Substitutions in an antibody Fv designed against arsenate reductase

A lysine on a surface loop, offering both a long hydrocarbon stem and a charged tip, is the most distinctive residue of this site on arsenate reductase (glutaredoxin) from the Bacteroidota/Chlorobiota group. Beside it lie a leucine, an isoleucine and a mix of arginines and glutamates. All structures and outcomes described here are unverified predictions from a structural model, and none has been measured.

Target sequence: MLKIYHNPRCAKSRAGLKYLQDKGLEPEIRLYLKEEFTESELADVLMRMNKAPQEIIRTQEKIYKTNFKGKNFNRDEWIKILIEYPKLIQRPIVVSKHKAIFADPAENMEEIF

Starting design: VH: QVQLQQSGPGLVKPSGTLSLTCAVSGASINSGYTYSWVRQSPGRGLEWIGGIKDARNIYYSPSLKSRVTMSVDQPKNQFSLHLTSVTAADTAVYYCARNRSVNVYWGQGTLVTVSS VL: DIQLTQSPSSLSVSVGDRVTITCRASQAIDIYLAWYQQKPGKAPKLLLYAASSLKSGVPSRFSGSGSGTDFTLTISSLQPEDFATYYCQHIDKKWFFGGGTKVEIK

Structure prediction before any mutation:
Amino acid sequence: MLKIYHNPRCAKSRAGLKYLQDKGLEPEIRLYLKEEFTESELADVLMRMNKAPQEIIRTQEKIYKTNFKGKNFNRDEWIKILIEYPKLIQRPIVVSKHKAIFADPAENMEEIF
Amino acid sequence: QVQLQQSGPGLVKPSGTLSLTCAVSGASINSGYTYSWVRQSPGRGLEWIGGIKDARNIYYSPSLKSRVTMSVDQPKNQFSLHLTSVTAADTAVYYCARNRSVNVYWGQGTLVTVSS
Amino acid sequence: DIQLTQSPSSLSVSVGDRVTITCRASQAIDIYLAWYQQKPGKAPKLLLYAASSLKSGVPSRFSGSGSGTDFTLTISSLQPEDFATYYCQHIDKKWFFGGGTKVEIK
Repeated sequence: MLKIYHNPRCAKSRAGLKYLQDKGLEPEIRLYLKEEFTESELADVLMRMNKAPQEIIRTQEKIYKTNFKGKNFNRDEWIKILIEYPKLIQRPIVVSKHKAIFADPAENMEEIF
Repeated sequence: QVQLQQSGPGLVKPSGTLSLTCAVSGASINSGYTYSWVRQSPGRGLEWIGGIKDARNIYYSPSLKSRVTMSVDQPKNQFSLHLTSVTAADTAVYYCARNRSVNVYWGQGTLVTVSS
Repeated sequence: DIQLTQSPSSLSVSVGDRVTITCRASQAIDIYLAWYQQKPGKAPKLLLYAASSLKSGVPSRFSGSGSGTDFTLTISSLQPEDFATYYCQHIDKKWFFGGGTKVEIK
């Protein structure tokens, strides 16, 4: 069903949720910083986004610049890294039955309707 | 939609075993969700008993740990609570619950009375 | 383990009153505190999560604040249907509940 990967401290994430609620939608709220992804869960989200893991990294994070910038990892290795360091994941991500999208700006969600 | 239906006896004798079952409909029991038991008596408010996420992630309340066992019956899509050596202090309304994040599905509640 | 201390344990209030309930955690829990409303004979109902995020369908008169160890639930103008017991809760593998606050008619 409809799901939002949400960070309540993030204004962009709150705006994405508000957009859905203003349309009368009630997504399942996934607090991914509190309850970590499983590998299969993140792989499924990436598949629905049609994106490589590198495309959803917040590259301005200190941990990325310090530990991962300039290093070469395969898809499975990146997925494990993002699970261990979930602050690296762009947010919010909204998942529908067949698609997923990075919902900033919130208007990007028109693509999944 | 996910629904939780509780079953089990409402009367248990002292020193006996309290046994409750929670049937899940609308979803398969799977990893990634936690299946929990909570109880409530007038003098204690809400008291978490334990939760099971999978075989390696089973958590019990420290105060009940020695007397409690929880299990999942995946073929029947059910999870269960067993509390041994019960006394009158175990009289409460028992709830099963299923959650992952903020989305908690509660069972209907079962009053279990421990009495001769 | 984390202890959640709610206060007050009960309130005697009138319709229209502003109600404030506090919850203190024995160690920092960031924003990961939820507030529940429970009426007799019913399972608890989620009002707020992540300290201040309102569950869909919950009236805007309910609000929450706090981070770290000190959290507050506020009802800006109490309605007749708000007479209930309120619990704070934190989940971190285990579930931790506050002792509850009974809000009753004066």

Numbering is sequential along each chain. Antibody residues and substitutions are marked HC (heavy chain) or LC (light chain), and unmarked residues belong to the target. The loop lysine is Lys34.

1. With HC N103F in CDR-H3 and LC D30R in CDR-L1, affinity is estimated to be far lower than that of the starting design. HC Asn103 rests against Glu28 and hydrogen-bonds to the Ile29 backbone, while LC Asp30 forms a salt bridge with Arg9. Phenylalanine has no polar group, and arginine would face a like charge. Either could matter, but the variant cannot be placed reliably on the target.

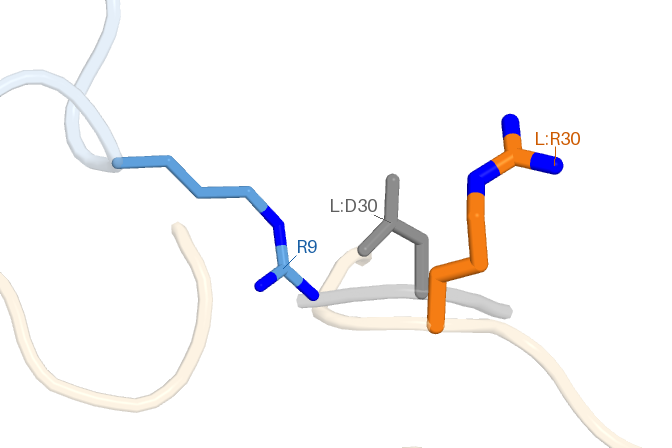
LC D30R near Arg9, superposed on the earlier design's pose, with the old side chain gray, the new one orange and target residues blue. Only one of the repeated predictions is pictured each time, with dashes for its possible hydrogen bonds; the text follows the consensus of the predictions, so the two can differ.

2. Taken alone, LC Y32L in CDR-L1 may well make binding much weaker. LC Tyr32 lies against Lys34, and with leucine the model settles on no clear binding mode. A broad ring probably supports the lysine in a way that a smaller, branched side chain cannot.

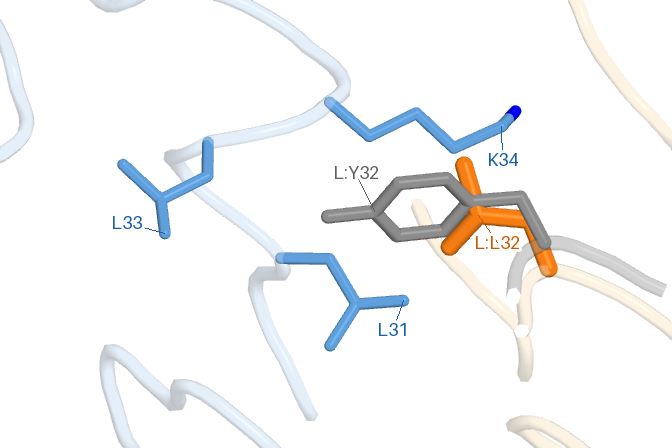
LC Y32L with target Leu31, Leu33 and Lys34.

3. LC Y49Q in the framework and LC S56G in CDR-L2 together yield a much looser predicted binder. LC Tyr49 covers the hydrophobic Ile29 and Leu31, and LC Ser56 hydrogen-bonds to Glu26. The pair removes both a ring and a hydroxyl. The resulting complex is too uncertain to interpret, and the two effects cannot be separated.

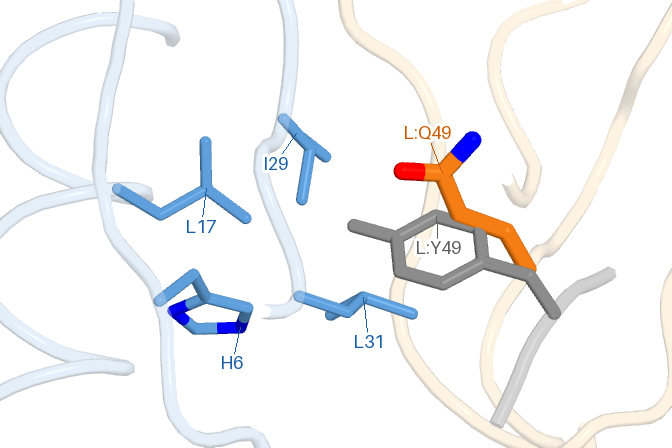
LC Y49Q with target His6, Leu17, Ile29 and Leu31.

4. Introduced into the binder, LC S56N improves the predicted affinity. Like serine, asparagine touches and hydrogen-bonds to Glu26, but it also reaches Gln21 on a neighboring helix. That extra reach plausibly outweighs the lost packing of HC Asn103 on Glu28. This becomes the best design so far.

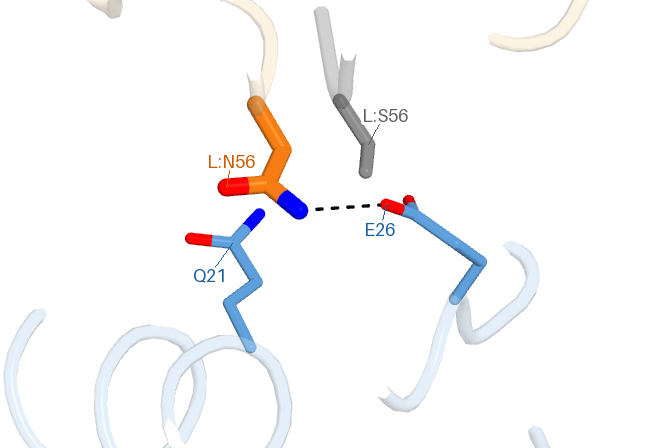
LC S56N with target Gln21 and Glu26.

5. Once HC K53D in CDR-H2 and LC Y32S are made, the modelled interaction is severely undermined. HC Lys53 has no persistent target contact at this stage, whereas LC Tyr32 supports Lys34. The variant has no dependable pose. Losing the ring could suffice, as in design 2, although the charge reversal may contribute.

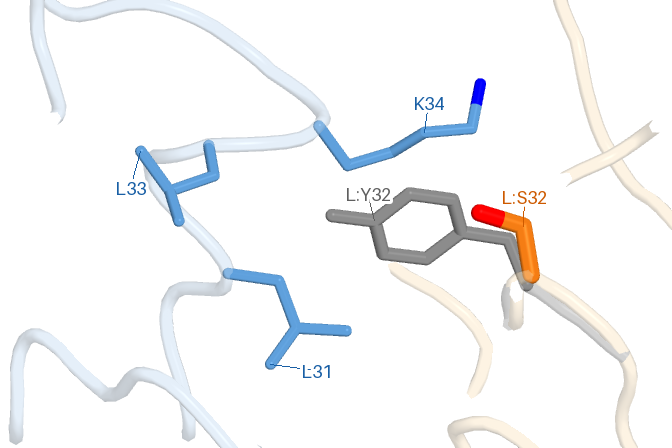
LC Y32S, superposed on the earlier design's pose, with target Leu31, Leu33 and Lys34.

6. Variant LC N56R behaves in the model as a weaker binder than the best design so far. Arginine still touches Gln21 and Glu26, replaces the hydrogen bond to Glu26 with a salt bridge, lies along Gly24 and Leu25, and hydrogen-bonds to the Gly24 backbone. These richer contacts do not explain the decline. Immobilizing a long, charged side chain may cost more than it returns.

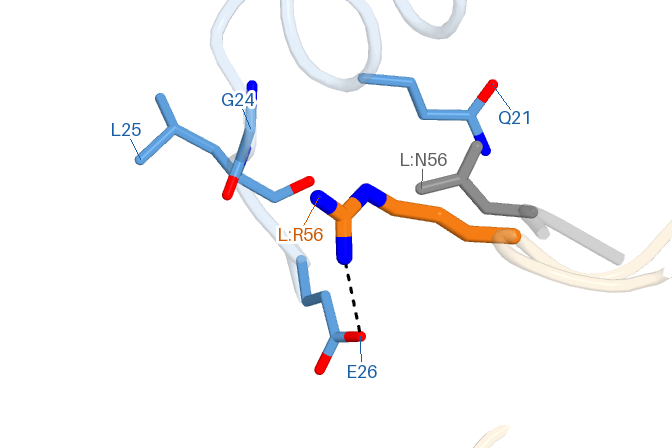
LC N56R with target Gln21, Gly24, Leu25 and Glu26.

7. The LC D30G variant's affinity is estimated to be lower than that of the best design so far. Glycine gives up the salt bridge to Arg9 and puts nothing in its place. HC Ser101 gains a backbone hydrogen bond to Glu35 and HC Asn103 returns to Glu28, but apparently neither compensates. The charge pair with Arg9 seems useful.

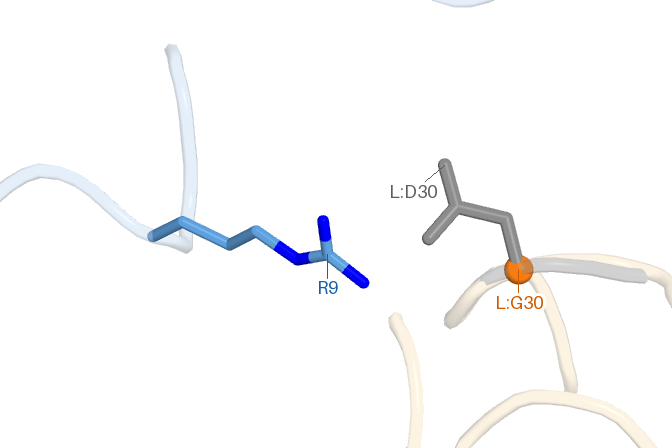
LC D30G with target Arg9.

8. On its own, LC Y32D may well leave the antibody binding far less tightly. Aspartate could in principle pair with Lys34, but it removes the ring against which the lysine rests, and no convincing complex emerges. Opposite charge appears to be a poor replacement for aromatic surface here.

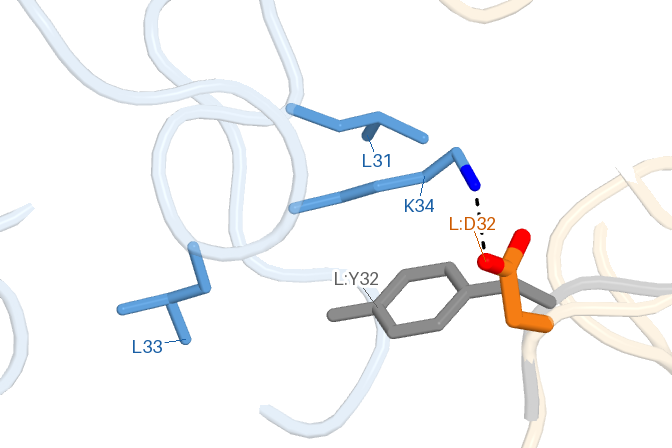
LC Y32D with target Leu31, Leu33 and Lys34.

9. LC D92Y in CDR-L3 yields a binder predicted to be about equivalent to the best design so far, and is not carried forward. The salt bridge from LC Asp92 to Lys34 disappears, and tyrosine finds no lasting partner. LC Ile31 also leaves Pro8, while HC Ser101 gains a backbone hydrogen bond to Glu35. This particular bridge seems dispensable.

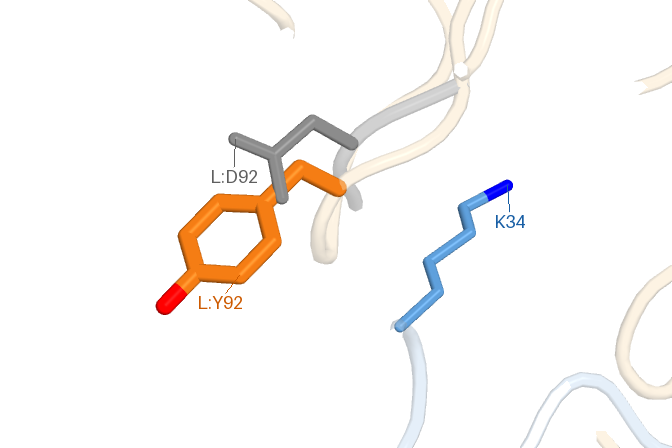
LC D92Y with target Lys34.

10. Introduced together, LC I31L and LC Y32F sharply reduce the predicted affinity. LC Ile31 in CDR-L1 sits against Pro8 and Arg9, and LC Tyr32 against Lys34. Although both substitutions are conservative, the variant's position on the target is unresolved. The altered branching, the missing hydroxyl or both could be responsible.

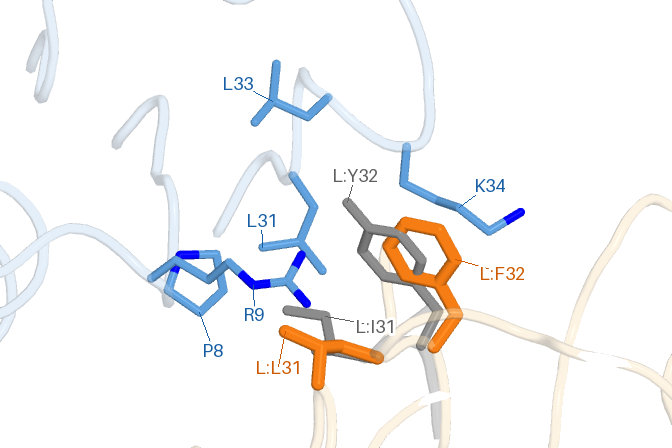
LC Y32F and LC I31L, superposed on the earlier design's pose, with target Pro8, Arg9, Leu31, Leu33 and Lys34.

11. Once LC I31R is made, the interaction is expected to be greatly weakened. A compact hydrophobic residue against Pro8 and Arg9 gives way to a long, positive one. Poor fit and repulsion from Arg9 are plausible causes, though there is no trustworthy pose in which to check them.

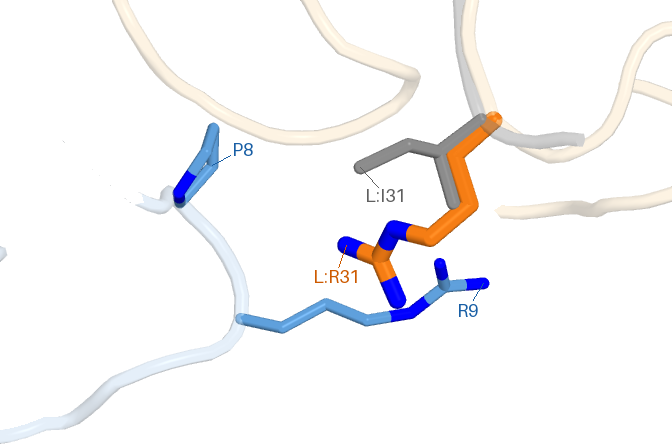
LC I31R, superposed on the earlier design's pose, with target Pro8 and Arg9.

12. The variant combining LC N56S with LC I91L in CDR-L3 behaves as a poorer binder in the model. Serine keeps the Glu26 hydrogen bond but loses Gln21. LC Ile91, whose backbone hydrogen-bonds to Lys34, becomes a leucine that only grazes Leu31 and Lys34. HC Val102 also loses Leu31, although HC Ser101 gains hydrogen bonds to Glu35 and LC Asp92 settles against Lys34. Design 4 suggests that the return to serine explains at least part of the decline.

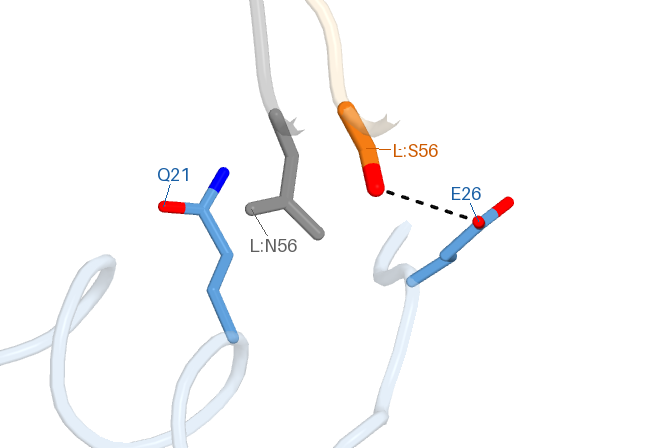
LC N56S with target Gln21 and Glu26.

13. With HC G32S in CDR-H1, affinity is estimated to be close to that of the best design so far. Neither glycine nor serine engages the target consistently, and renewed packing of HC Asn103 on Glu28 makes no evident difference. The substitution is not retained.

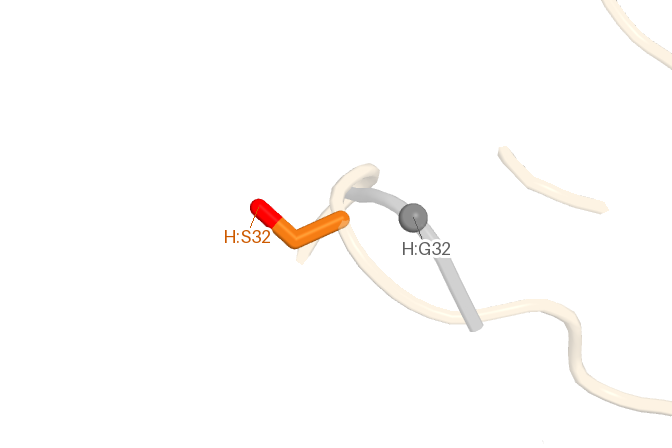
Close-up of HC G32S, with no target residue near enough to be drawn.

14. Taken together, HC S101D in CDR-H3 and LC Y32W may well tighten binding. HC Ser101 by now lies against Arg30 and Leu31. Aspartate keeps that packing and adds a salt bridge to Arg30 and a hydrogen bond to the Leu31 backbone, despite approaching the like-charged Glu35. Tryptophan extends the tyrosine's contact with Lys34 to Pro8, Leu31 and Leu33, a nonpolar surface suited to its larger ring. Meanwhile LC Ile31 loses Pro8, and LC Asp92 loses its bridge to Lys34. Neither substitution can be credited alone, and both enter the best design so far.

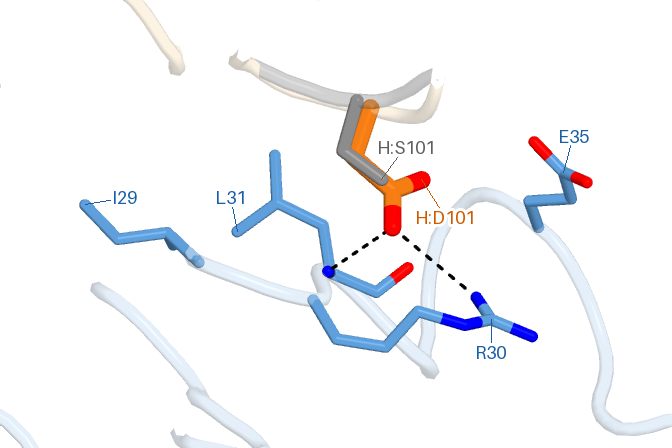
HC S101D with target Ile29, Arg30, Leu31 and Glu35.

15. LC W32D, applied to this binder, yields a far looser predicted complex. Aspartate touches Lys34 and forms a salt bridge with it, but abandons Pro8, Leu31 and Leu33. In agreement with design 8, the position seems to need broad packing more than a complementary charge.

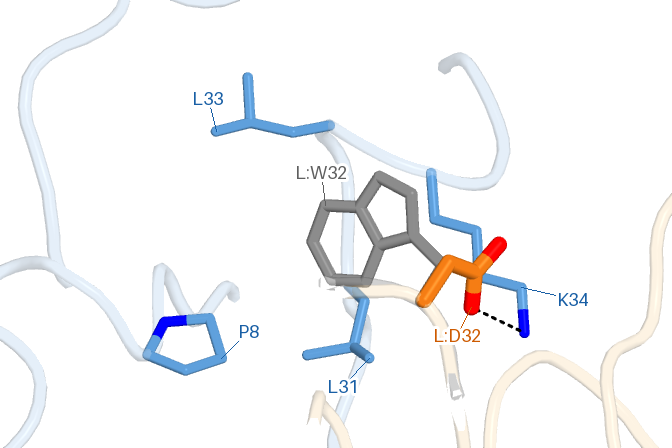
LC W32D with target Pro8, Leu31, Leu33 and Lys34.

16. Introduced into the binder, LC I91D gives an affinity that is computed to be improved. LC Ile91 makes only glancing contact with Lys34 in this background, whereas aspartate forms a salt bridge with it. The lysine thus gains a charged partner while LC Trp32 stays in place, which probably explains the benefit. This is now the best design so far.

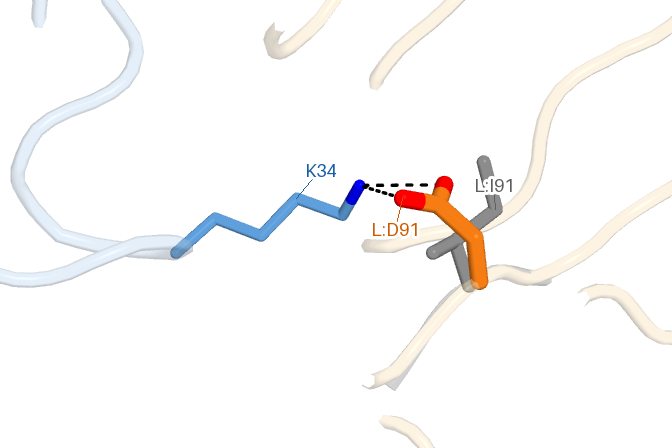
LC I91D with target Lys34.

17. Once HC R100N is made in CDR-H3, the predicted interaction is heavily undermined. HC Arg100 rests on Arg30 and forms salt bridges with Glu35 and Glu41, despite the nearby positive charges of Lys3 and Arg30. The shorter, neutral asparagine holds none of these contacts. HC Asp101 also switches from Arg30 to Lys34, and HC Tyr33 loses a hydrogen bond to Glu28, suggesting that the arginine organizes its surroundings.

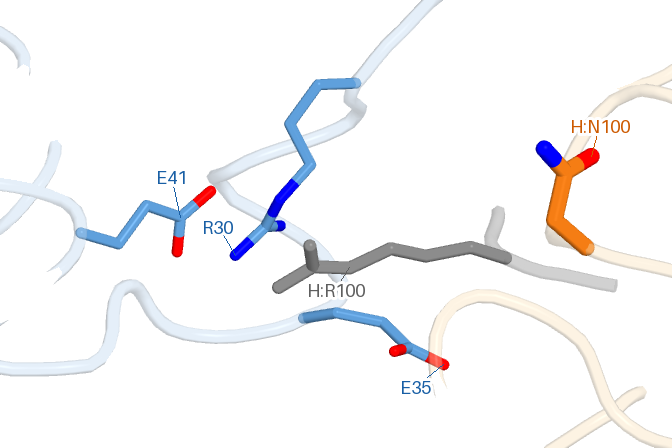
HC R100N with target Arg30, Glu35 and Glu41.

18. Variant HC D101Y behaves in the model much like the best design so far, and is not adopted. Tyrosine gives up the aspartate's contacts with Arg30 and Leu31, removes the like-charge approach to Glu35, and lies against Lys34 and Glu35. HC Arg100 gains packing on Glu35, and the Lys34 salt bridge passes from LC Asp91 to LC Asp92. Gains and losses apparently balance.

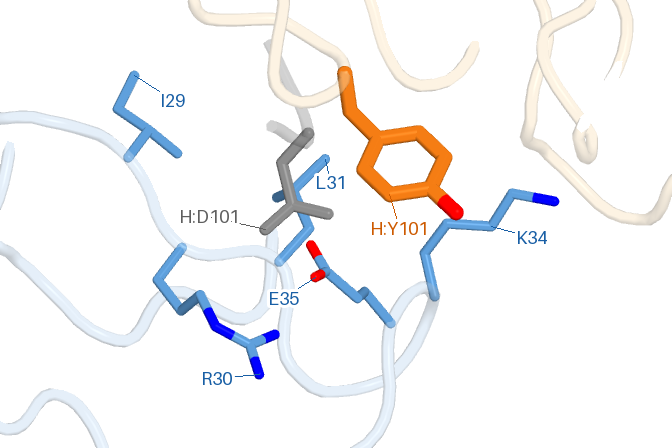
HC D101Y with target Ile29, Arg30, Leu31, Lys34 and Glu35.

The best design overall is design 16, which carries HC S101D, LC Y32W, LC S56N and LC I91D. Its interface is modelled with confidence, and it is predicted to bind far better than the starting design.

Final design: VH: QVQLQQSGPGLVKPSGTLSLTCAVSGASINSGYTYSWVRQSPGRGLEWIGGIKDARNIYYSPSLKSRVTMSVDQPKNQFSLHLTSVTAADTAVYYCARNRDVNVYWGQGTLVTVSS VL: DIQLTQSPSSLSVSVGDRVTITCRASQAIDIWLAWYQQKPGKAPKLLLYAASSLKNGVPSRFSGSGSGTDFTLTISSLQPEDFATYYCQHDDKKWFFGGGTKVEIK

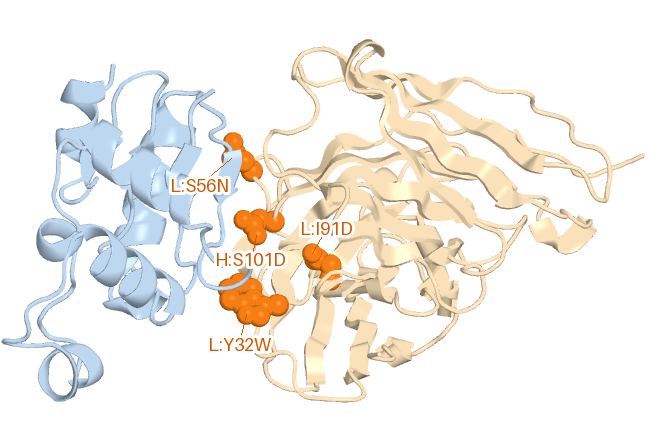
The whole final complex, with the target pale blue, the binder pale orange and side chains that differ from the start as orange spheres.

The predictions favor a large aromatic residue at LC 32, with tryptophan covering Leu31, Leu33 and Lys34, and an aspartate at LC 91 to meet the lysine's charge. They also favor arginine at HC 100 for Glu35 and Glu41, aspartate at LC 30 and isoleucine at LC 31 beside Arg9, and a modest, neutral amide at LC 56 for Gln21 and Glu26. HC 101 accepts aspartate or tyrosine, and LC 92 and HC 32 tolerate the substitutions tried.

HC Val102 and LC Tyr49 cover Ile29 and Leu31, HC Asn103 bonds to the Ile29 backbone, HC Tyr33 meets Glu28, HC Lys53 pairs with Glu35, and LC Ala50 touches Pro8. None of these is tested alone, so their individual importance remains uncertain.

The model disfavors small or aliphatic residues at LC 32, even one that can pair with Lys34. It also disfavors arginine next to Arg9 or at LC 56, and loss of the charged side chains at HC 100 and LC 30. On this surface, a new salt bridge seems most useful when it leaves the existing packing intact.